User: What surface does this antibody Fv cover on its target, a Methylobacterium protein of unassigned function?

Target: MCHRLQILIALTLFAFPVQAAGPGRQATGIFERKEDGYEQGVVVKASGASGYVAEFSVGSRGCGGGVTMKGRSTGPRTILFSKTENGQTCRIMARYSPDLRSVALEEDGCLAWHGASCEFQGTLTRKGR

Starting design: VH: QVQLVQSGAEVKKPGASVKVSCKAFGYTFLKYNIHWVRQAPGQGLEWVGWITPSVGYTNYAQKFQGRVTMTRDTSISTAYMELSRLRSDDTAVYYCARNDSYTLYFDIWGQGTMVTVSS VL: DIQMTQSPSSVSASVGDRVTIACRASESIKNDLNWYQQRPGKAPQLLIYASNKLHSGVPSRFSGSGSGTDFTLTINSLQPEDFATYYCQQAGSRHFTFGGGTKLEIK

Structure prediction before any mutation:
């Protein structure tokens, strides 16, 4: 009676891992910079299982702006936020300090979301814990 | 000629809202902020807030937070100020005025819009 | 908000007189202080910006001085057209404020 040779097929479930390589849920919160009538802010929230949503703001005595954007981790302490609207793409790279108490923001292509004399770019410090 | 032209006088009852317009002529609307300043009869000037027309950013005086909304329509070079839940002490002339993003003074003013709130 | 105290609230003067109007900020605004003239029934008009700089077309009898918290508008040799109300305005913060005004009347 047939004994079938069991070929050991390694069942590799190719689930693309949800990359947990980013800064995690501790990246969320309120970060600010306030100096002499110049203010910057970002509110970072979790969005779904592995993403982020952030609300960026800037205000001076003669300039202001804001944008809400979706983000994905690009490294252990980095999140890339982007938004495309009316053929224009704003990108903001968020680089967290090792203790996640501060975030350096670098923008590209965001002039449709703030005035010419202010910017989202800067180093912001966590408000509260 | 550079000028700001405002909508006509309004008479409202307490609890209503009013929306005042300010149309820009003779300059690039997107390069200047629009401020709103009011003056009650026989009283001084009171700053209400400003809007950046290029992006729609607003900044309001604390006193008006929650009751004022500033908007604009860039296609017709027009700014708006809406004040809700009106009361008798909102009776004033409402001016619009411009500054650019680098200067901190108001070089062009609208003619003013009288808003009267009475029962 | 930065509070602006303007004095006097009114002054009576004659043509040819020299008048000085004071404005004090509740905290330093460096030189971010502007002066406006308002004639009855008219919108305000810019006179002086950045504490001491005359706006285009403003007569040289108008001058401004001061920095920090204390500022002065001086009108030398008053003319008939100078009888109006004068306001200071601070731009030292993101929320602008005006002084209470000084009414200049014919004596």
């Amino acid at each position: 009676m047939c004994h079938r040779l069991q070929i050991l097929i390694a069942l590799t479930l190719f689930a693309f891992p949800v990359q947990a390589a980013g800064p995690g849920r501790q990246a969320t919160g309120i970060f600010e910079r306030k100096e002499d009538g110049y203010e910057q802010g970002v509110v970072v929230k979790a969005s779904g299982a592995s993403g982020y949503v952030a609300e960026f703001s800037v205000g001076s005595r003669g300039c202001g702006g804001g944008v809400t954007m979706k983000g994905r981790s690009t490294g252990p302490r980095t999140i890339l936020f982007s938004k495309t609207e009316n053929g224009q793409t704003c990108r903001i790279m968020a680089r967290y300090s090792p203790d996640l108490r501060s975030v350096a923001l670098e923008e590209d292509g965001c002039l449709a979301w703030h005035g010419a004399s202010c910017e989202f770019q800067g180093t912001l410090t966590r408000k509260g814990r | 000629q550079v000028q700001l032209v405002q909508s006509g006088a309004e008479v409202k009852k307490p609890g209503a809202s009013v929306k005042v317009s300010c149309k820009a002529f003779g300059y690039t609307f997107l390069k200047y902020n629009i401020h709103w300043v009011r003056q009650a009869p026989g009283q001084g000037l009171e700053w209400v807030g400003w809007i950046t027309p290029s992006v729609g950013y607003t900044n309001y005086a604390q006193k008006f937070q929650g009751r004022v909304t500033m908007t604009r329509d860039t296609s017709i070079s027009t700014a708006y100020m809406e004040l809700s839940r009106l009361r008798s002490d909102d009776t004033a002339v409402y001016y619009c005025a411009r500054n650019d993003s680098y200067t901190l003074y108001f070089d062009i003013w609208g003619q003013g819009t009288m808003v009267t709130v009475s029962s | 908000d930065i509070q602006m105290t303007q004095s006097p609230s009114s002054v009576s003067a004659s043509v040819g007189d020299r008048v000085t109007i004071a404005c004090r900020a509740s905290e330093s605004i460096k030189n971010d202080l502007n002066w406006y003239q308002q004639r009855p029934g008219k919108a305000p008009q810019l006179l002086i910006y950045a504490s001491n700089k005359l706006h285009s077309g403003v007569p040289s009898r108008f001058s401004g001085s001061g920095s920090g918290t204390d500022f002065t508008l001086t009108i030398n040799s008053l003319q008939p057209e100078d009888f109006a109300t004068y306001y200071c305005q601070q731009a030292g913060s993101r929320h602008f404020t005006f002084g209470g005004g000084t009414k200049l009347e014919i004596k």

Model: It covers a glycine-rich stretch of strand and loop around target R61 and G62, flanked by G37 and E39 and by the segment from W113 to S117. Numbering runs sequentially along each chain, not by an antibody scheme. All structures and changes in binding here are computed, not measured.

User: Would swapping the starting design for the VH S101A variant improve our hit?

Model: No, it is predicted to be a lateral change. Serine and alanine at this CDR-H3 position both rest against target G62, suggesting that the hydroxyl adds little. VH W50 also trades contact with target C63 for R61. The starting design remains the parent, the best design so far.

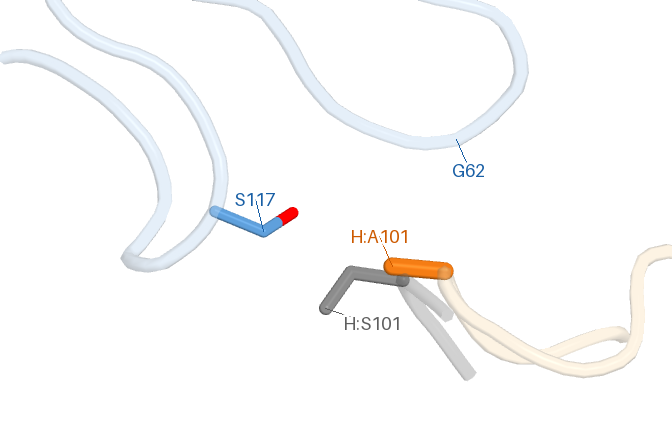
VH S101A is shown with the old side chain in gray, the new one in orange, and target G62 and S117 in blue. Throughout, dashed lines are the polar contacts of just the one model drawn; the text counts only contacts that most of the models share.

User: Would VL A91V count as an affinity-maturing substitution?

Model: Yes, it matures predicted affinity. This CDR-L3 residue hydrogen-bonds to target R61 through its backbone both before and after, so the contacts do not explain the gain. The larger, branched valine may help steady the loop. This variant becomes the parent.

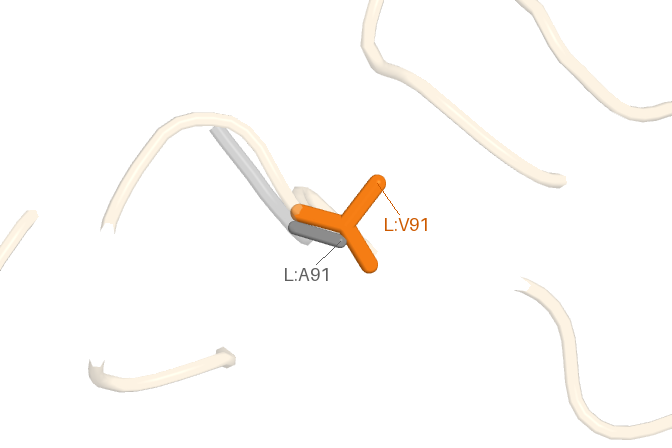
VL A91V is shown with no target residue near enough to be drawn.

User: Say we engineer in VH L104V. Gain, loss, or no real change?

Model: A predicted loss. Leucine in CDR-H3 lies against target R61, whereas the valine variant cannot be placed reliably on the target. Valine is shorter and may fail to reach the arginine, though that is an inference. The parent keeps leucine.

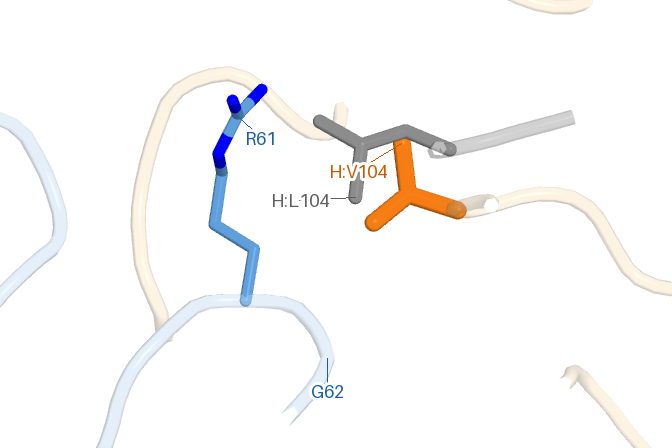
VH L104V is shown beside target R61 and G62.

User: Does VL V91T improve recognition of the target?

Model: No, modelled recognition worsens. The backbone hydrogen bond to target R61 survives, leaving no obvious cause in the contacts. Threonine resembles valine in shape but has a hydroxyl in place of a methyl, so the site may prefer a nonpolar group. Valine stays.

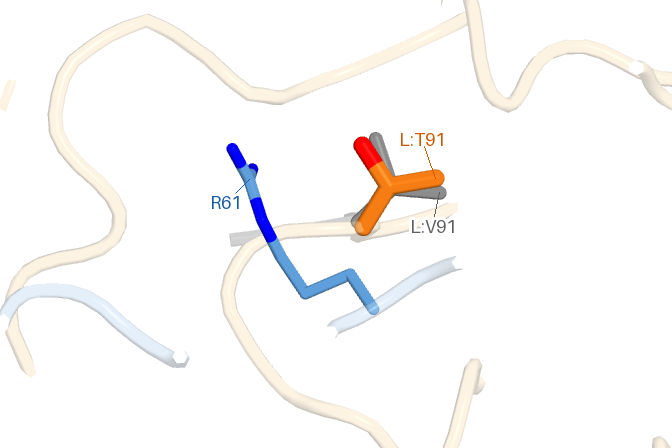
VL V91T is shown beside target R61.

User: Should VH V55L and VH L104F go into the maturation round together?

Model: No, the pair is predicted to undermine binding severely. In the parent, VH V55 in CDR-H2 nestles against target W113 and H114, while VH L104 meets target R61. The variant has no dependable bound structure. Two larger side chains may crowd the interface, but this result cannot divide the blame. Neither is carried forward.

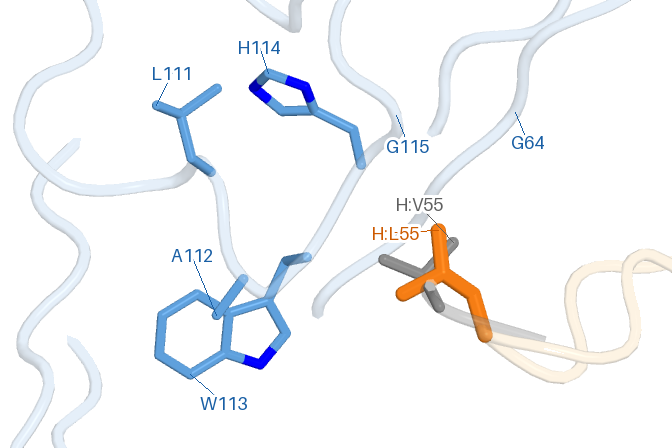
VH V55L is shown with target G64 and L111 through G115.

User: Would replacing the parent with the VH S101E variant give us a better hit?

Model: Yes, a predicted improvement. The parent's serine only grazes target G62 and S117. Glutamate settles against G62, C63, A116 and S117, hydrogen-bonding to the backbone of A116 and S117 and to the S117 side chain. Its length probably brings the carboxylate within reach of backbone amides and a hydroxyl, both natural partners for it. This is the new parent.

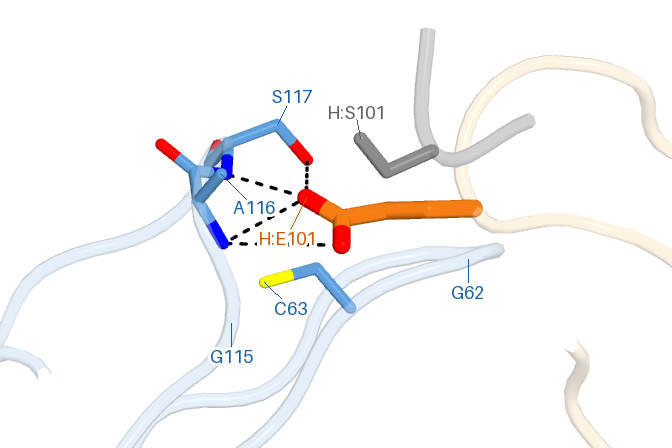
VH S101E is shown with target G62, C63, G115, A116 and S117.

User: Is VL S93D an affinity-maturing change?

Model: No, computed affinity stays about flat. Either residue at this CDR-L3 position only brushes target R61. An acid near an arginine can look attractive, but a salt bridge needs suitable geometry, and none appears. The parent keeps serine.

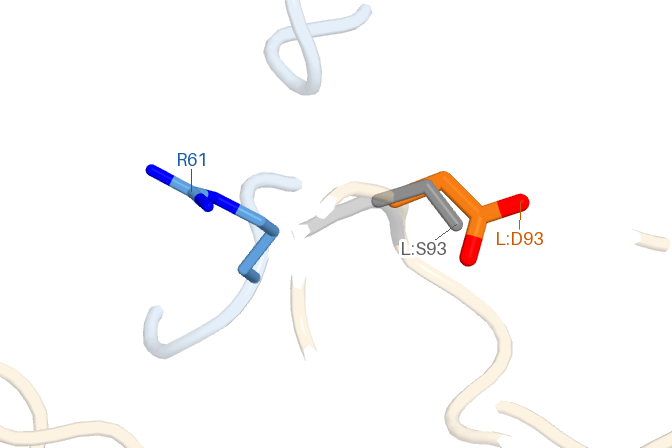
VL S93D is shown beside target R61.

User: Suppose we introduce both VH S54K and VL R94L. Gain, loss, or neither?

Model: A gain in predicted binding. VH S54 in CDR-H2 has no consistent target contact, while lysine hydrogen-bonds to the backbone of target L111 and H114. These lie in and just beyond a short helix, where exposed carbonyls would suit an ammonium group.

In CDR-L3, VL R94L gives up a salt bridge to target E39 and its contact with G59, including a backbone hydrogen bond. Leucine still lies against target G37, E39, S60 and R61. Neither substitution can be credited alone, and both enter the parent.

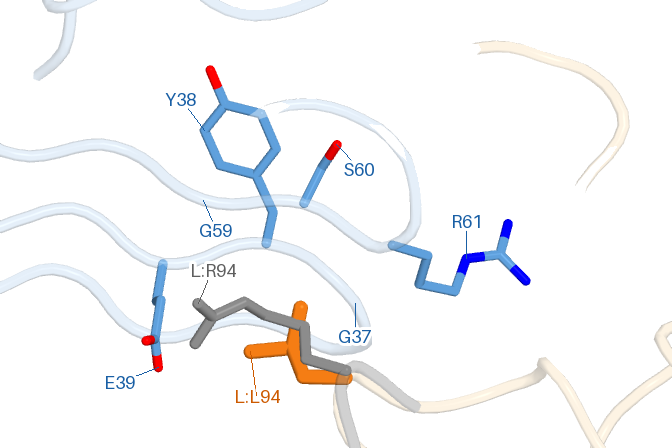
VL R94L is shown with target G37, Y38, E39, G59, S60 and R61.

User: Does VH E101Y confer better recognition?

Model: No, predicted recognition worsens sharply. Glutamate fits against target C63 and G115 through S117, with hydrogen bonds to A116 and S117. The tyrosine variant yields no trustworthy binding arrangement. Its bulky ring probably fits poorly, and one hydroxyl is unlikely to replace the carboxylate's bonds. Glutamate stays.

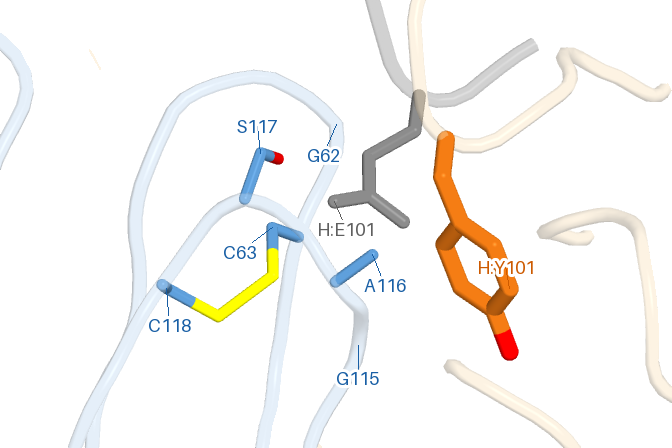
VH E101Y is shown with target G62, C63 and G115 through C118.

User: Does VH K54V belong in the maturation round?

Model: No, it is expected to weaken binding greatly. Lysine's hydrogen bonds to target L111 and H114 disappear, and valine finds no lasting contact. VH W50 also loses touch with target R61. A short, nonpolar side chain cannot donate those bonds, which likely contributes to the drop. The parent retains lysine.

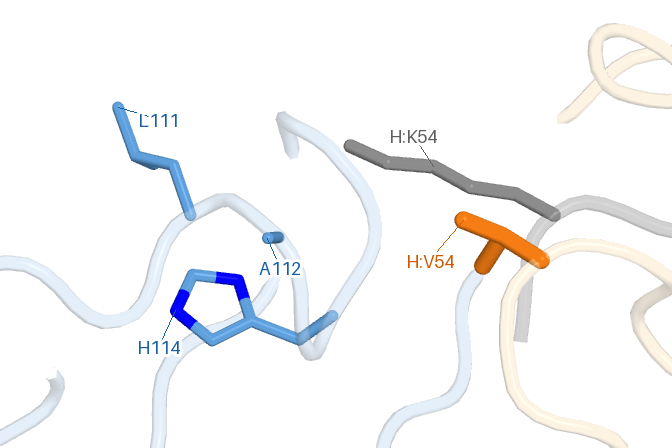
VH K54V is shown with target L111, A112 and H114.

User: Would trading the parent for the VL G92P variant improve our hit?

Model: No, the prediction is a large setback. This CDR-L3 glycine lightly touches target R61, and proline merely skims D36, G37 and R61. The neighbors change more: VL V91 loses its backbone hydrogen bond to target R61, and VL L94 loses contact with the same arginine. Proline's constrained backbone plausibly reshapes the loop. Glycine is kept.

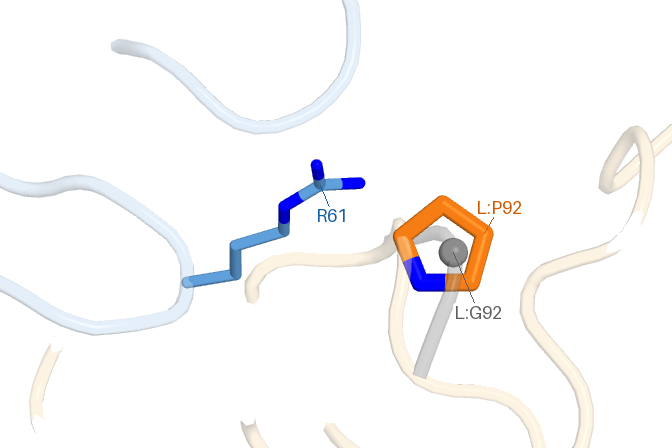
VL G92P is shown beside target R61.

User: Would VH L104F on its own mature affinity?

Model: No, it erodes modelled affinity. Phenylalanine keeps leucine's contact with target R61 and adds G62, so the contacts alone do not explain the loss. Since valine also fares worse, leucine's size and shape seem to suit this spot. It stays in the parent.

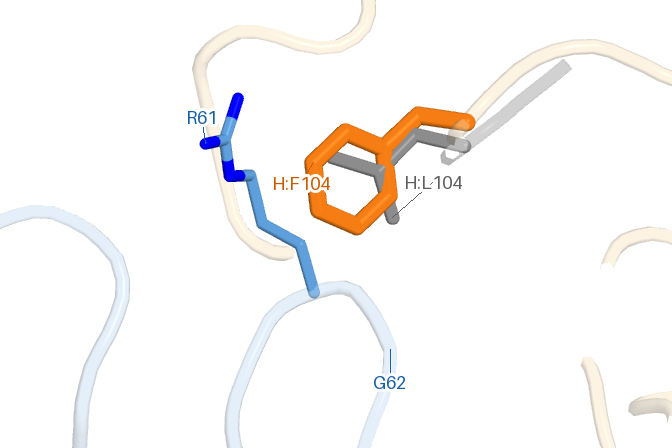
VH L104F is shown with target R61 and G62.

User: Say we build in VH K54E. Does binding rise, fall, or hold?

Model: It is predicted to fall. Glutamate loses the hydrogen bonds to the backbone of target L111 and H114 and makes no stable contact instead. Like valine, it offers no side-chain donor for carbonyls, so length and polarity appear insufficient. Lysine remains.

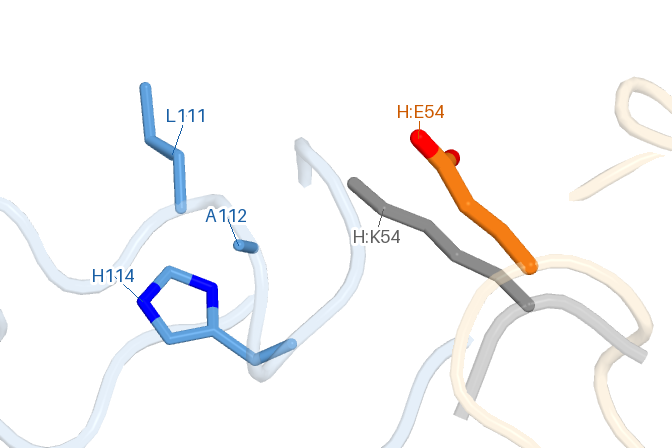
VH K54E is shown with target L111, A112 and H114.

User: Does VL G92S improve recognition?

Model: No, predicted recognition is essentially unaffected. Glycine grazes target R61, and serine adds only faint contact with D36 and G37. Unlike proline, it leaves the neighboring interactions intact, suggesting that a small side chain is tolerated if the loop keeps its shape. The parent is unchanged.

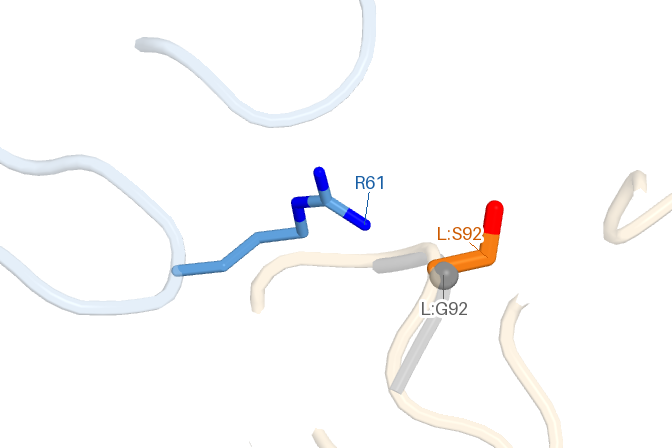
VL G92S is shown beside target R61.

User: Which design comes out best overall?

Model: The one carrying VH S54K and S101E with VL A91V and R94L. It is predicted to bind far better than the start, and its interface is modelled with confidence.

Final design: VH: QVQLVQSGAEVKKPGASVKVSCKAFGYTFLKYNIHWVRQAPGQGLEWVGWITPKVGYTNYAQKFQGRVTMTRDTSISTAYMELSRLRSDDTAVYYCARNDEYTLYFDIWGQGTMVTVSS VL: DIQMTQSPSSVSASVGDRVTIACRASESIKNDLNWYQQRPGKAPQLLIYASNKLHSGVPSRFSGSGSGTDFTLTINSLQPEDFATYYCQQVGSLHFTFGGGTKLEIK

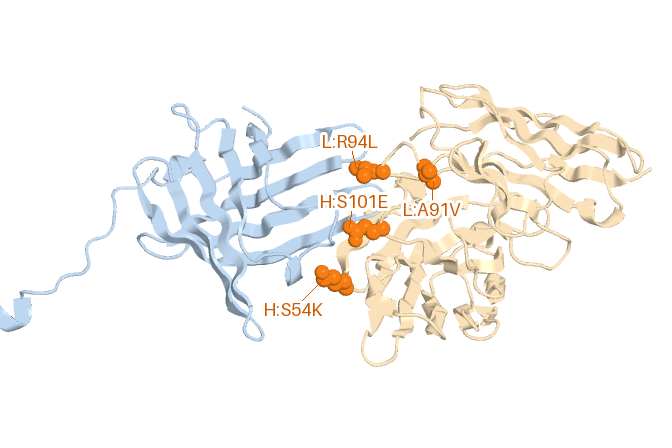
The whole final complex is shown with the target in pale blue, the binder in pale orange, and side chains that differ from the start as orange spheres.

User: What does this target want from a binder?

Model: The predictions favor surrounding target R61. VL D32 supplies a salt bridge and VL V91 a backbone hydrogen bond, while VH W50 and L104 and VL L94 and F96 provide nonpolar packing. Valine does better than alanine or threonine at VL 91, and leucine better than valine or phenylalanine at VH 104.

They also favor side chains matched to the target's exposed backbone: a long donor, lysine, at VH 54 for target L111 and H114, and an acceptor, glutamate, at VH 101 for target A116 and S117. VH V55 covers target W113 and H114. VH N33 bonds to the backbone of target G62, and VH Y57 and Y102 add aromatic packing, though no variant tests those three.

They argue against proline at VL 92, tyrosine at VH 101, and valine or glutamate at VH 54. Serine at VL 92 and aspartate at VL 93 are tolerated, but their glancing contacts bring no predicted benefit.